# An antibody Fv against a helical surface of a MarR-family regulator

Threonine, alanine and glycine give an antibody little side chain to grip, while charged residues are costly to strip of water. This site on a MarR-family DNA-binding transcriptional regulator from Streptosporangiales posed both problems, mixing such residues with leucines across helices and short loops.

Target sequence: MSLNPKIVGQAEDAHEAVLVRALATTGVTKQHWIALTLAATATDPAPTGEPAARLSQALRSADPAQVRQILDDLVTAGLLTTEHAVTPAGQELFARVRAETGQVVARAYAGIPADDLRTAARVLELVTSRLDREA

Starting Fv: VH: QVQLVQSGAEVKKPGASVKVSCKASGYNSLFIWINWVRQAPGQGLEWMGEISMLAGETYYDEKFQGRVTMTRDTSISTAYMELSRLRSDDTAVYYCARRELLPKDGLDYWGQGTTVTVSS VL: DIQMTQSPSFLSASVGDRVTITCRASQSVGNYLAWYQQKPEKAPKRLIYKASTLQSGVPSRFSGSGSGTEFTLTISSLQPEDFATYYCQQLYSAVHTFGQGTKLEIK

In silico complex, binder last:
Amino acid sequence: MSLNPKIVGQAEDAHEAVLVRALATTGVTKQHWIALTLAATATDPAPTGEPAARLSQALRSADPAQVRQILDDLVTAGLLTTEHAVTPAGQELFARVRAETGQVVARAYAGIPADDLRTAARVLELVTSRLDREA
Amino acid sequence: QVQLVQSGAEVKKPGASVKVSCKASGYNSLFIWINWVRQAPGQGLEWMGEISMLAGETYYDEKFQGRVTMTRDTSISTAYMELSRLRSDDTAVYYCARRELLPKDGLDYWGQGTTVTVSS
Amino acid sequence: DIQMTQSPSFLSASVGDRVTITCRASQSVGNYLAWYQQKPEKAPKRLIYKASTLQSGVPSRFSGSGSGTEFTLTISSLQPEDFATYYCQQLYSAVHTFGQGTKLEIK
């Protein structure tokens, strides 16, 4: 069958369900998780950019108050510093959730030919780029 | 099902130290902070500090800085609070209590309390 | 440390009365505020979190309101089992200070 929007949506929903299950005992929402992930995976050791702008883009959200609230929640909970760097508690949370979800996803992807996975990635990136130009 | 069980009552002399344990069991004993709160006879609640069970990170009220040490052992889901250089006004009931990692909504489960008496 | 001041320190009221207890923070704590009930020789019990969210299993006669520096716990119709000491706690800062408490006596 050919790739279509329904298949893409169902795949995204399945991946999200894995994450939601992994977060269930932590109290962390998906939005908080995205913010924590951005902080934990930052490659620039001291980006001076606005963390809120990066989070807004990742959430596809234009509401600055919501973005600030997510960051404030993580800071007050001790998962980010006041400079929005990940704390030891934040890093440990990130590592445990990433490991749990990674194990589930790895099992789901196991045995799929590498060429098929590379083709799927290329096709999805191309379709995404084309759709973004139509906006 | 969530339960916090503390070690038993202690009688200490001034200048000694006390170490109180708090074993967490039931749902979610890792993605939590264990808080320590004391209450002197006839007095209000006094927050002492907290420790992350996940990472071992600690925050203390400045009133106890230098005298309090909080530790944890995740293999037995147990947090510890040690208070040194005890004085008579350290006589109190010492509670452990937990909060979830996020949201930061206060202390949803409490231990039974540990009475510490400091007397000559 | 953020100072939390409760008023009144003591309150005497009759069954059926509406009771209001206030908590004032020395600086803004947003909605990071919880309320606790403590009966003699018992550990405290959380009643309200996030300033206004009622803990599951707590009777609906309890309610909380406020944000920033001023907060209120209300008991709409006092019952005999509500005799207790009530505490607020801020959780905005790393040091989670309690108010000094309000002792509620039932006439």

Residues are numbered sequentially along each chain, not by an antibody scheme, and heavy and light denote the binder's chains. Each step tested one mutation on the incumbent, the best design up to that point. All structures, and all verdicts on whether binding rose, fell or held, were computed rather than measured.

## The middle of CDR-H3

Step 1, heavy L102Q, was predicted to reduce affinity. It exchanged a hydrophobic leucine for a polar amide of similar size. Neither the starting Fv nor the variant could be placed reliably on the target, so contacts could not explain the difference. The starting design remained the incumbent.

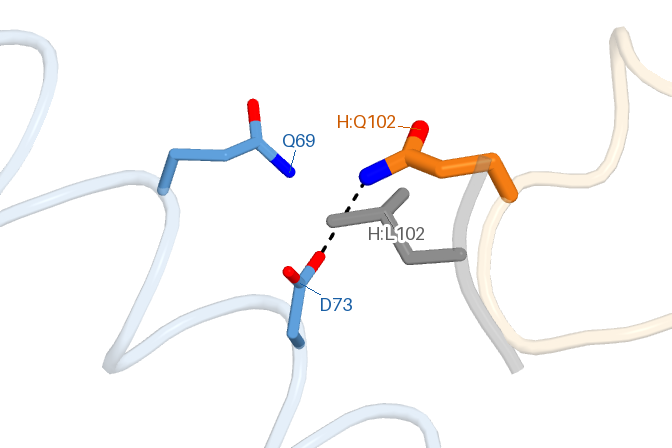
Heavy L102Q, with the old binder laid onto the new pose, showing the old side chain in gray, the new one in orange and target Gln69 and Asp73 in blue. Here and below, any dashes link polar atoms that lie close in one sampled model; the discussion ignores those that don't recur across predictions.

When the binder took on heavy P103S in step 2, the result was a large improvement in predicted binding. The Fv now had a well-defined position on the target, although heavy Ser103 itself made no consistent contact. Proline restricts the backbone and lacks an amide hydrogen, so its removal may have let the loop present its neighbouring residues better. This variant became the incumbent.

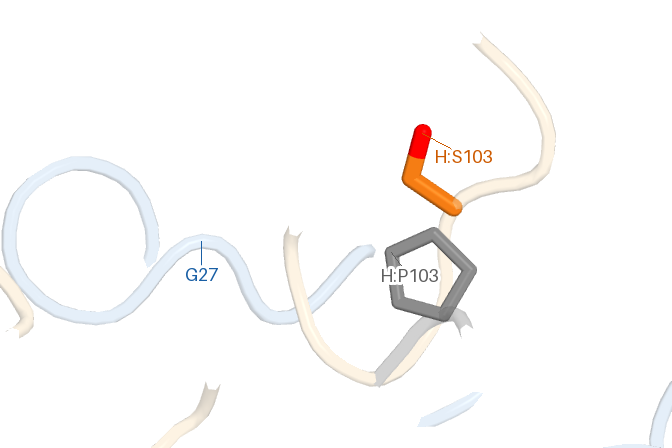
Heavy P103S, shown with target Gly27.

In the modelling, step 3's heavy L102T appeared to compromise binding severely. Heavy Leu102 had nestled among target Val28, His32, Asp73, Leu74 and Leu79, and with threonine the complex lost its defined arrangement. The shorter, more polar side chain probably could not fill this largely hydrophobic patch. Leucine stayed.

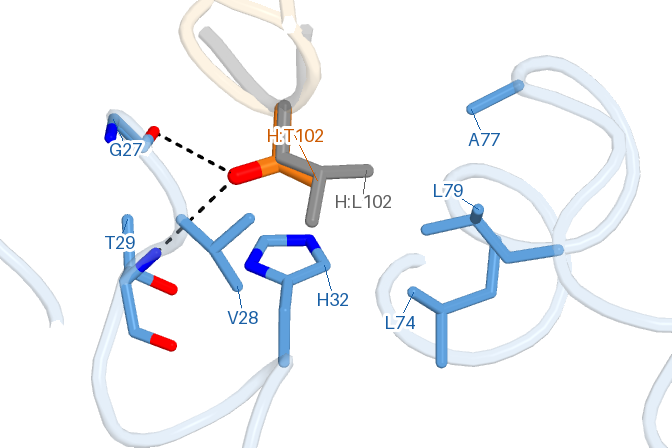
Heavy L102T among target Gly27, Val28, His32, Leu74 and Leu79.

## CDR-H2 and the flank of CDR-H3

Introducing heavy S52F in step 4 sharply decreased predicted affinity. Heavy Ser52, in CDR-H2, had only grazed target Ala77, and the phenylalanine variant had no reliable placement. A light contact need not mean spare room: the ring may have crowded the target or the adjacent binder loops. Serine was retained.

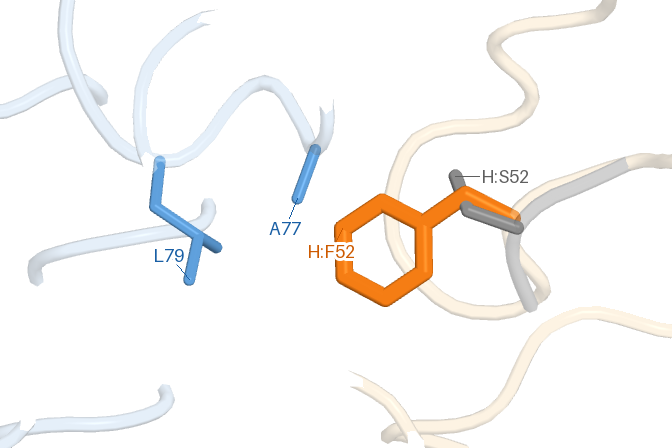
Heavy S52F laid onto the earlier design's pose, beside target Ala77 and Leu79.

Modelled binding, given heavy L101F in step 5, dropped steeply. Heavy Leu101 in CDR-H3 had rested against target Ala77 and Leu79, whereas the variant found no convincing binding mode. Both side chains are hydrophobic, which suggested that the larger, flatter ring was a poor fit in shape. The incumbent was unchanged.

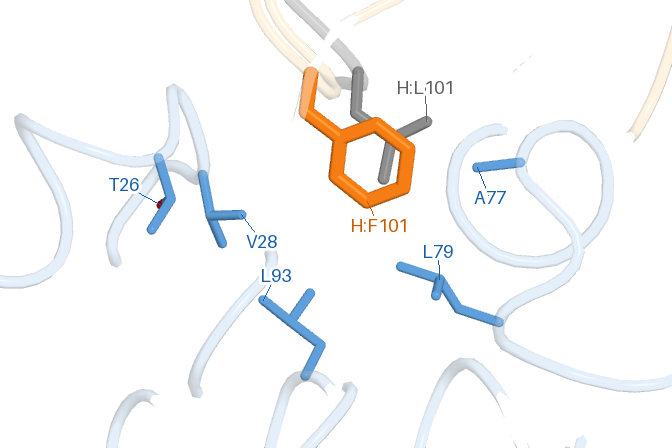
Heavy L101F with target Thr26, Val28, Ala77, Leu79 and Leu93.

The prediction for step 6, heavy E100I, was enhanced affinity. The CDR-H3 glutamate had merely brushed target Gly27, while isoleucine sat against target Thr26. Nearby, heavy Leu102 gained a backbone-to-backbone hydrogen bond with target Thr26 and contact with Gly27, giving up target Leu74. Trading a charge for a branched hydrocarbon plausibly helped the two backbones come together. The mutation was carried forward.

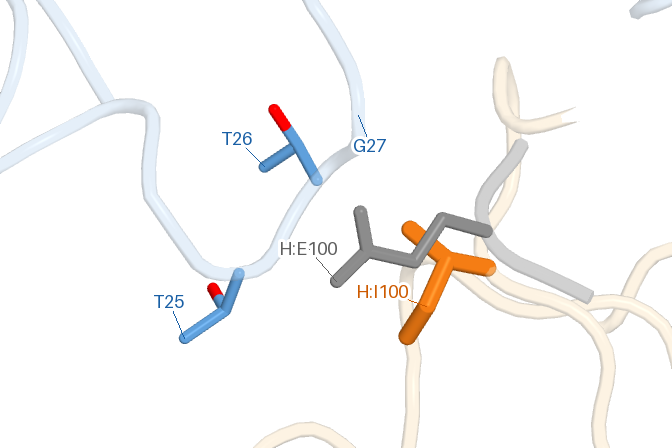
Heavy E100I beside target Thr25, Thr26 and Gly27.

## CDR-H1 and the neighbouring CDR-H3

With heavy F31R, in step 7, came a large loss of predicted binding. Heavy Phe31 in CDR-H1 had lain against target Thr26, Leu93 and Arg96, and the arginine variant could not be positioned with confidence. The mutation removed an aromatic packing surface and probably brought a positive charge near target Arg96. Phenylalanine was kept.

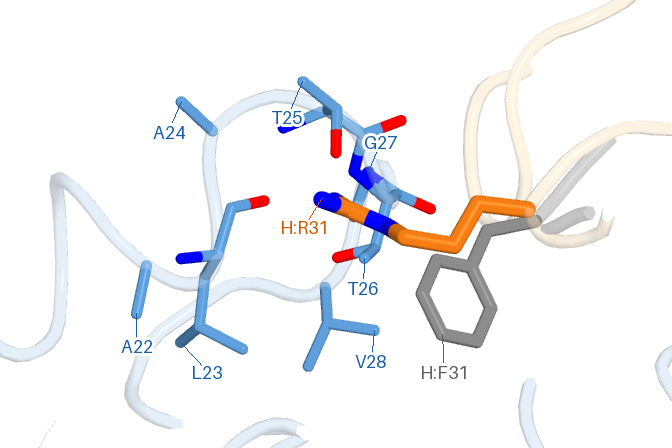
Heavy F31R laid onto the earlier design's pose, with target Ala22 through Val28.

By computation, heavy W33L in step 8 appeared to weaken binding greatly. Heavy Trp33 in CDR-H1 had covered target Ala77, but leucine made no lasting contact. Although heavy Leu102 picked up target Ala77, it lost its backbone hydrogen bond to Thr26. Heavy Glu57 also left target Gly78, and heavy Lys104 lost a salt bridge with target Asp73. These scattered losses suggested that the indole supported the surrounding loops, and it stayed.

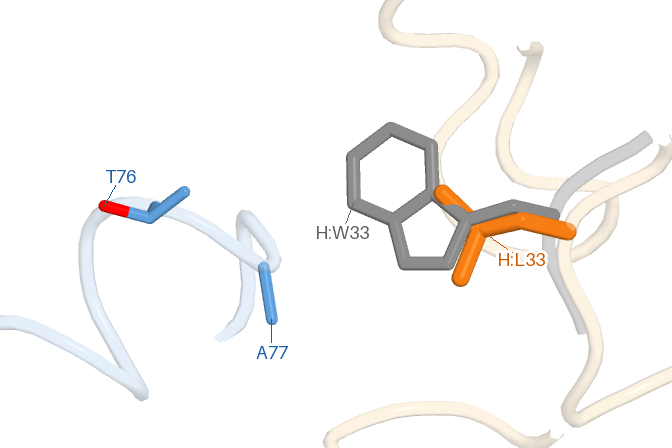
Heavy W33L next to target Thr76 and Ala77.

Introducing heavy L101T in step 9 lowered expected affinity by a wide margin. In this incumbent, heavy Leu101 touched target Thr26, Ala77, Leu79 and Leu93 only lightly, and threonine made similarly faint contacts with target Thr26, Gly27, Val28 and Leu79. Heavy Leu102 regained target Leu74 but lost its hydrogen bond to Thr26. Taken with the phenylalanine result, this implied that a medium-sized aliphatic residue seated the loop best. Leucine remained.

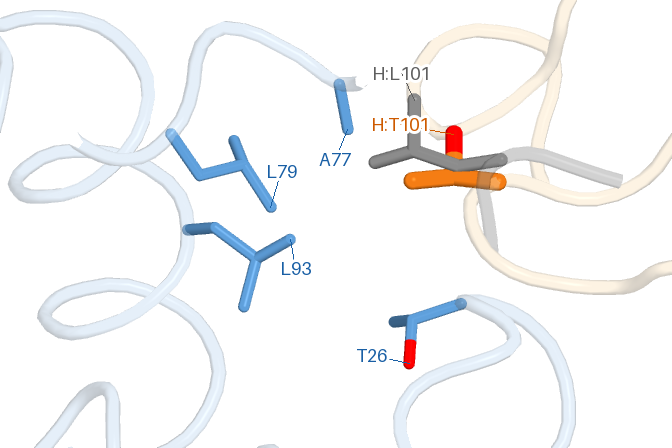
Heavy L101T with target Thr26, Ala77, Leu79 and Leu93.

Predicted binding, given heavy L30V in step 10, stayed about level. Heavy Leu30 in CDR-H1 had leaned on target Arg96, which the shorter valine scarcely reached. That contact seemed to contribute little, and the incumbent kept its leucine.

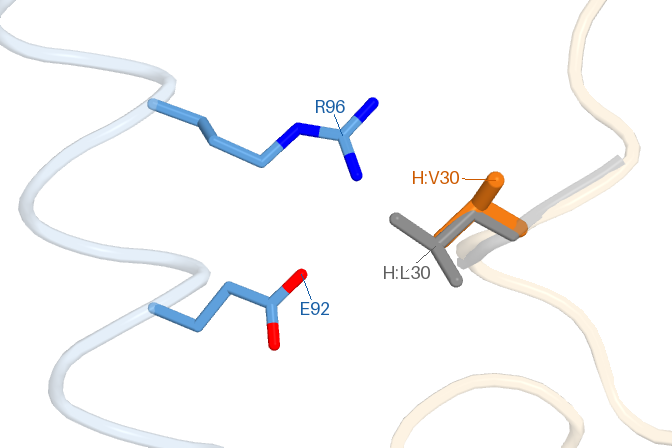
Heavy L30V near target Glu92 and Arg96.

## CDR-L3 and the CDR-H1 aromatics

Step 11, light A94K, was computed to enhance affinity. Light Ala94 in CDR-L3 had made no persistent contact, whereas lysine reached target Thr76 and lay against it. No new salt bridge appeared, so the benefit may have come from the side chain's length more than its charge. This variant became the incumbent.

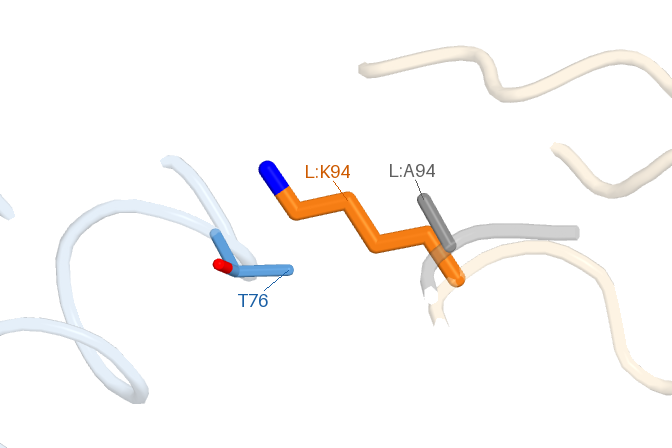
Light A94K beside target Thr76.

When the binder took on heavy W33F in step 12, the predicted result was a loss of binding. Phenylalanine preserved the contact with target Ala77, but heavy Leu54 lost target Leu93. Heavy Leu102 gained target Leu74 while losing Gly27 and the hydrogen bond to Thr26. The penalty was milder than leucine's, suggesting that a smaller aromatic ring supplied part of tryptophan's support. Tryptophan was retained.

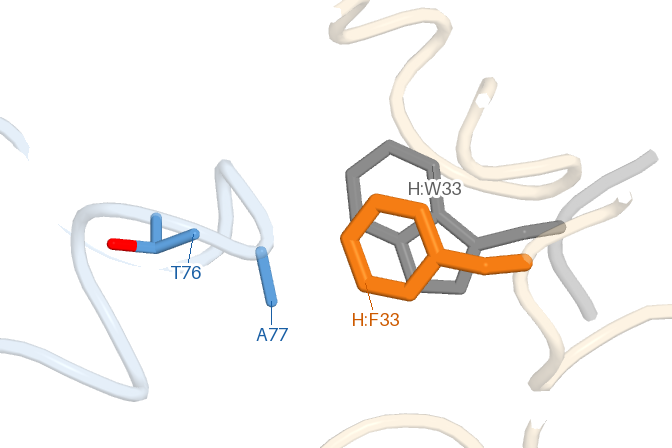
Heavy W33F with target Thr76 and Ala77.

In the calculations, step 13's heavy Y27L appeared roughly neutral. Heavy Tyr27 in CDR-H1 had rested on target Thr25, and leucine held no stable contact in its place. The ring's contribution was therefore probably small, and the mutation was not carried forward.

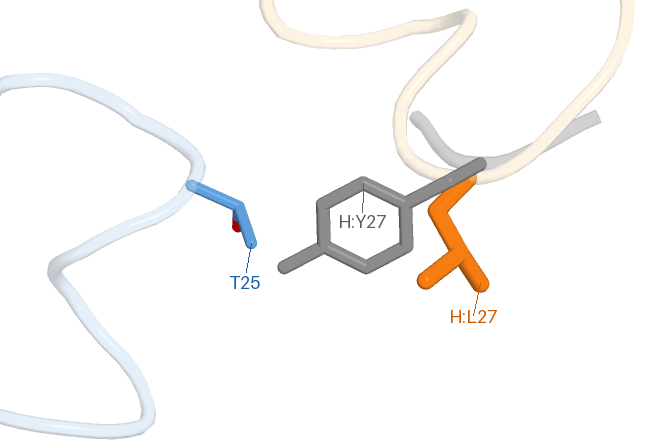
Heavy Y27L near target Thr25.

## CDR-H3 at the target's Thr26

Introducing heavy L102Y in step 14 greatly decreased modelled affinity. Heavy Leu102 had hydrogen-bonded through its backbone to target Thr26 and fitted against target Gly27, Val28, His32 and Asp73. With tyrosine, no dependable complex emerged. Since glutamine and threonine had also fared worse, the position seemed to need both leucine's size and its nonpolar character. The incumbent stood.

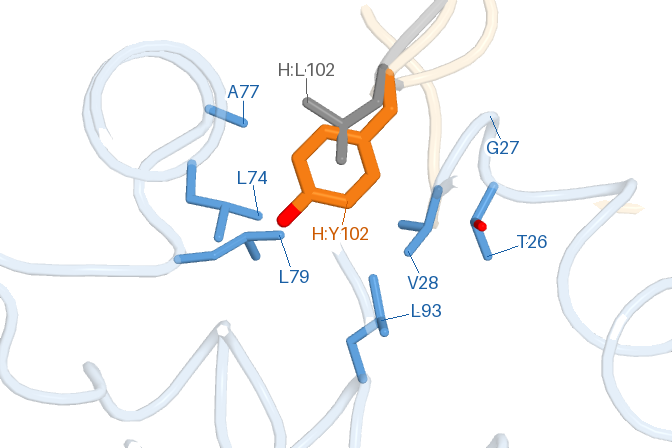
Heavy L102Y laid onto the earlier design's pose, with target Thr26, Gly27, Val28, Leu74 and Leu79.

Computed binding, given heavy I100S in step 15, dropped. Isoleucine's packing against target Thr26 gave way to glancing contacts with target Thr25, Thr26 and Gly27. Heavy Leu101 gained a backbone hydrogen bond with target Thr26 but lost Leu79, and heavy Leu54 lost target Leu93. The added bond apparently did not repay the lost packing, so isoleucine stayed.

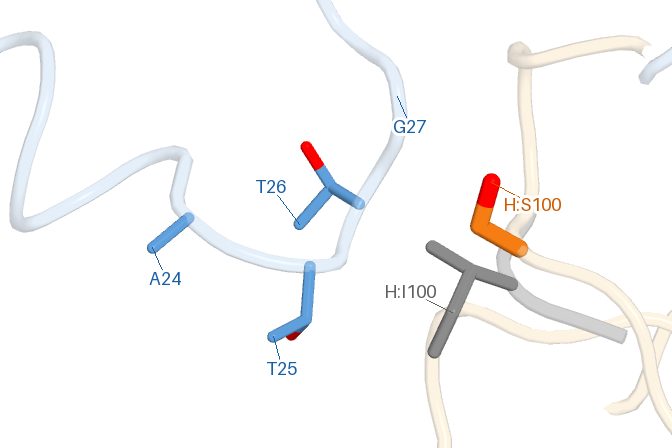
Heavy I100S beside target Ala24, Thr25, Thr26 and Gly27.

## The interface as a whole

The best design in the series was the step 11 variant, carrying heavy P103S, heavy E100I and light A94K. It ranked far above the start and had a confidently predicted interface.

Final Fv: VH: QVQLVQSGAEVKKPGASVKVSCKASGYNSLFIWINWVRQAPGQGLEWMGEISMLAGETYYDEKFQGRVTMTRDTSISTAYMELSRLRSDDTAVYYCARRILLSKDGLDYWGQGTTVTVSS VL: DIQMTQSPSFLSASVGDRVTITCRASQSVGNYLAWYQQKPEKAPKRLIYKASTLQSGVPSRFSGSGSGTEFTLTISSLQPEDFATYYCQQLYSKVHTFGQGTKLEIK

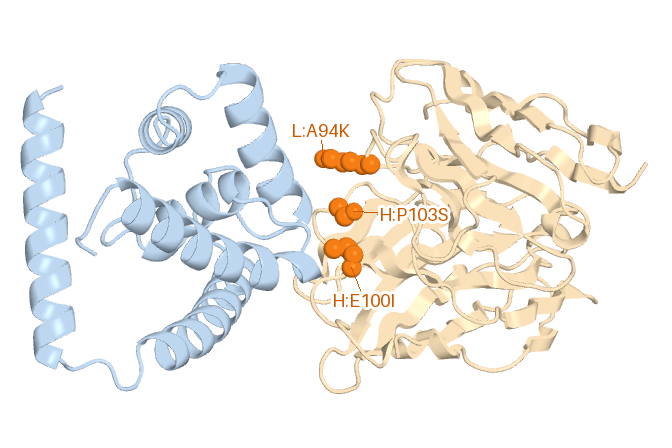
The whole final complex, with the target in pale blue, the binder in pale orange and the side chains that differ from the start as orange spheres.

The predictions favored an aliphatic run in CDR-H3: heavy Ile100 against target Thr26, heavy Leu101 against target Ala77 and Leu79, and heavy Leu102 against target Gly27, Val28, His32 and Asp73, with its backbone bonded to Thr26. They also favored aromatics in CDR-H1, with heavy Phe31 spanning target Thr26, Leu93 and Arg96 and a full tryptophan at heavy 33 over target Ala77. Serine was preferred to proline at heavy 103, and lysine at light 94 supplied the reach to target Thr76. Heavy 27 and 30 each tolerated the one smaller hydrophobic residue tried.

The predictions disfavored polar or charged replacements at heavy 31 and 100 to 102, aromatic rings at heavy 52, 101 and 102, and smaller side chains at heavy 33. On this surface, the preferred side chains at the main contacts were hydrophobic and closely matched in size to the space available.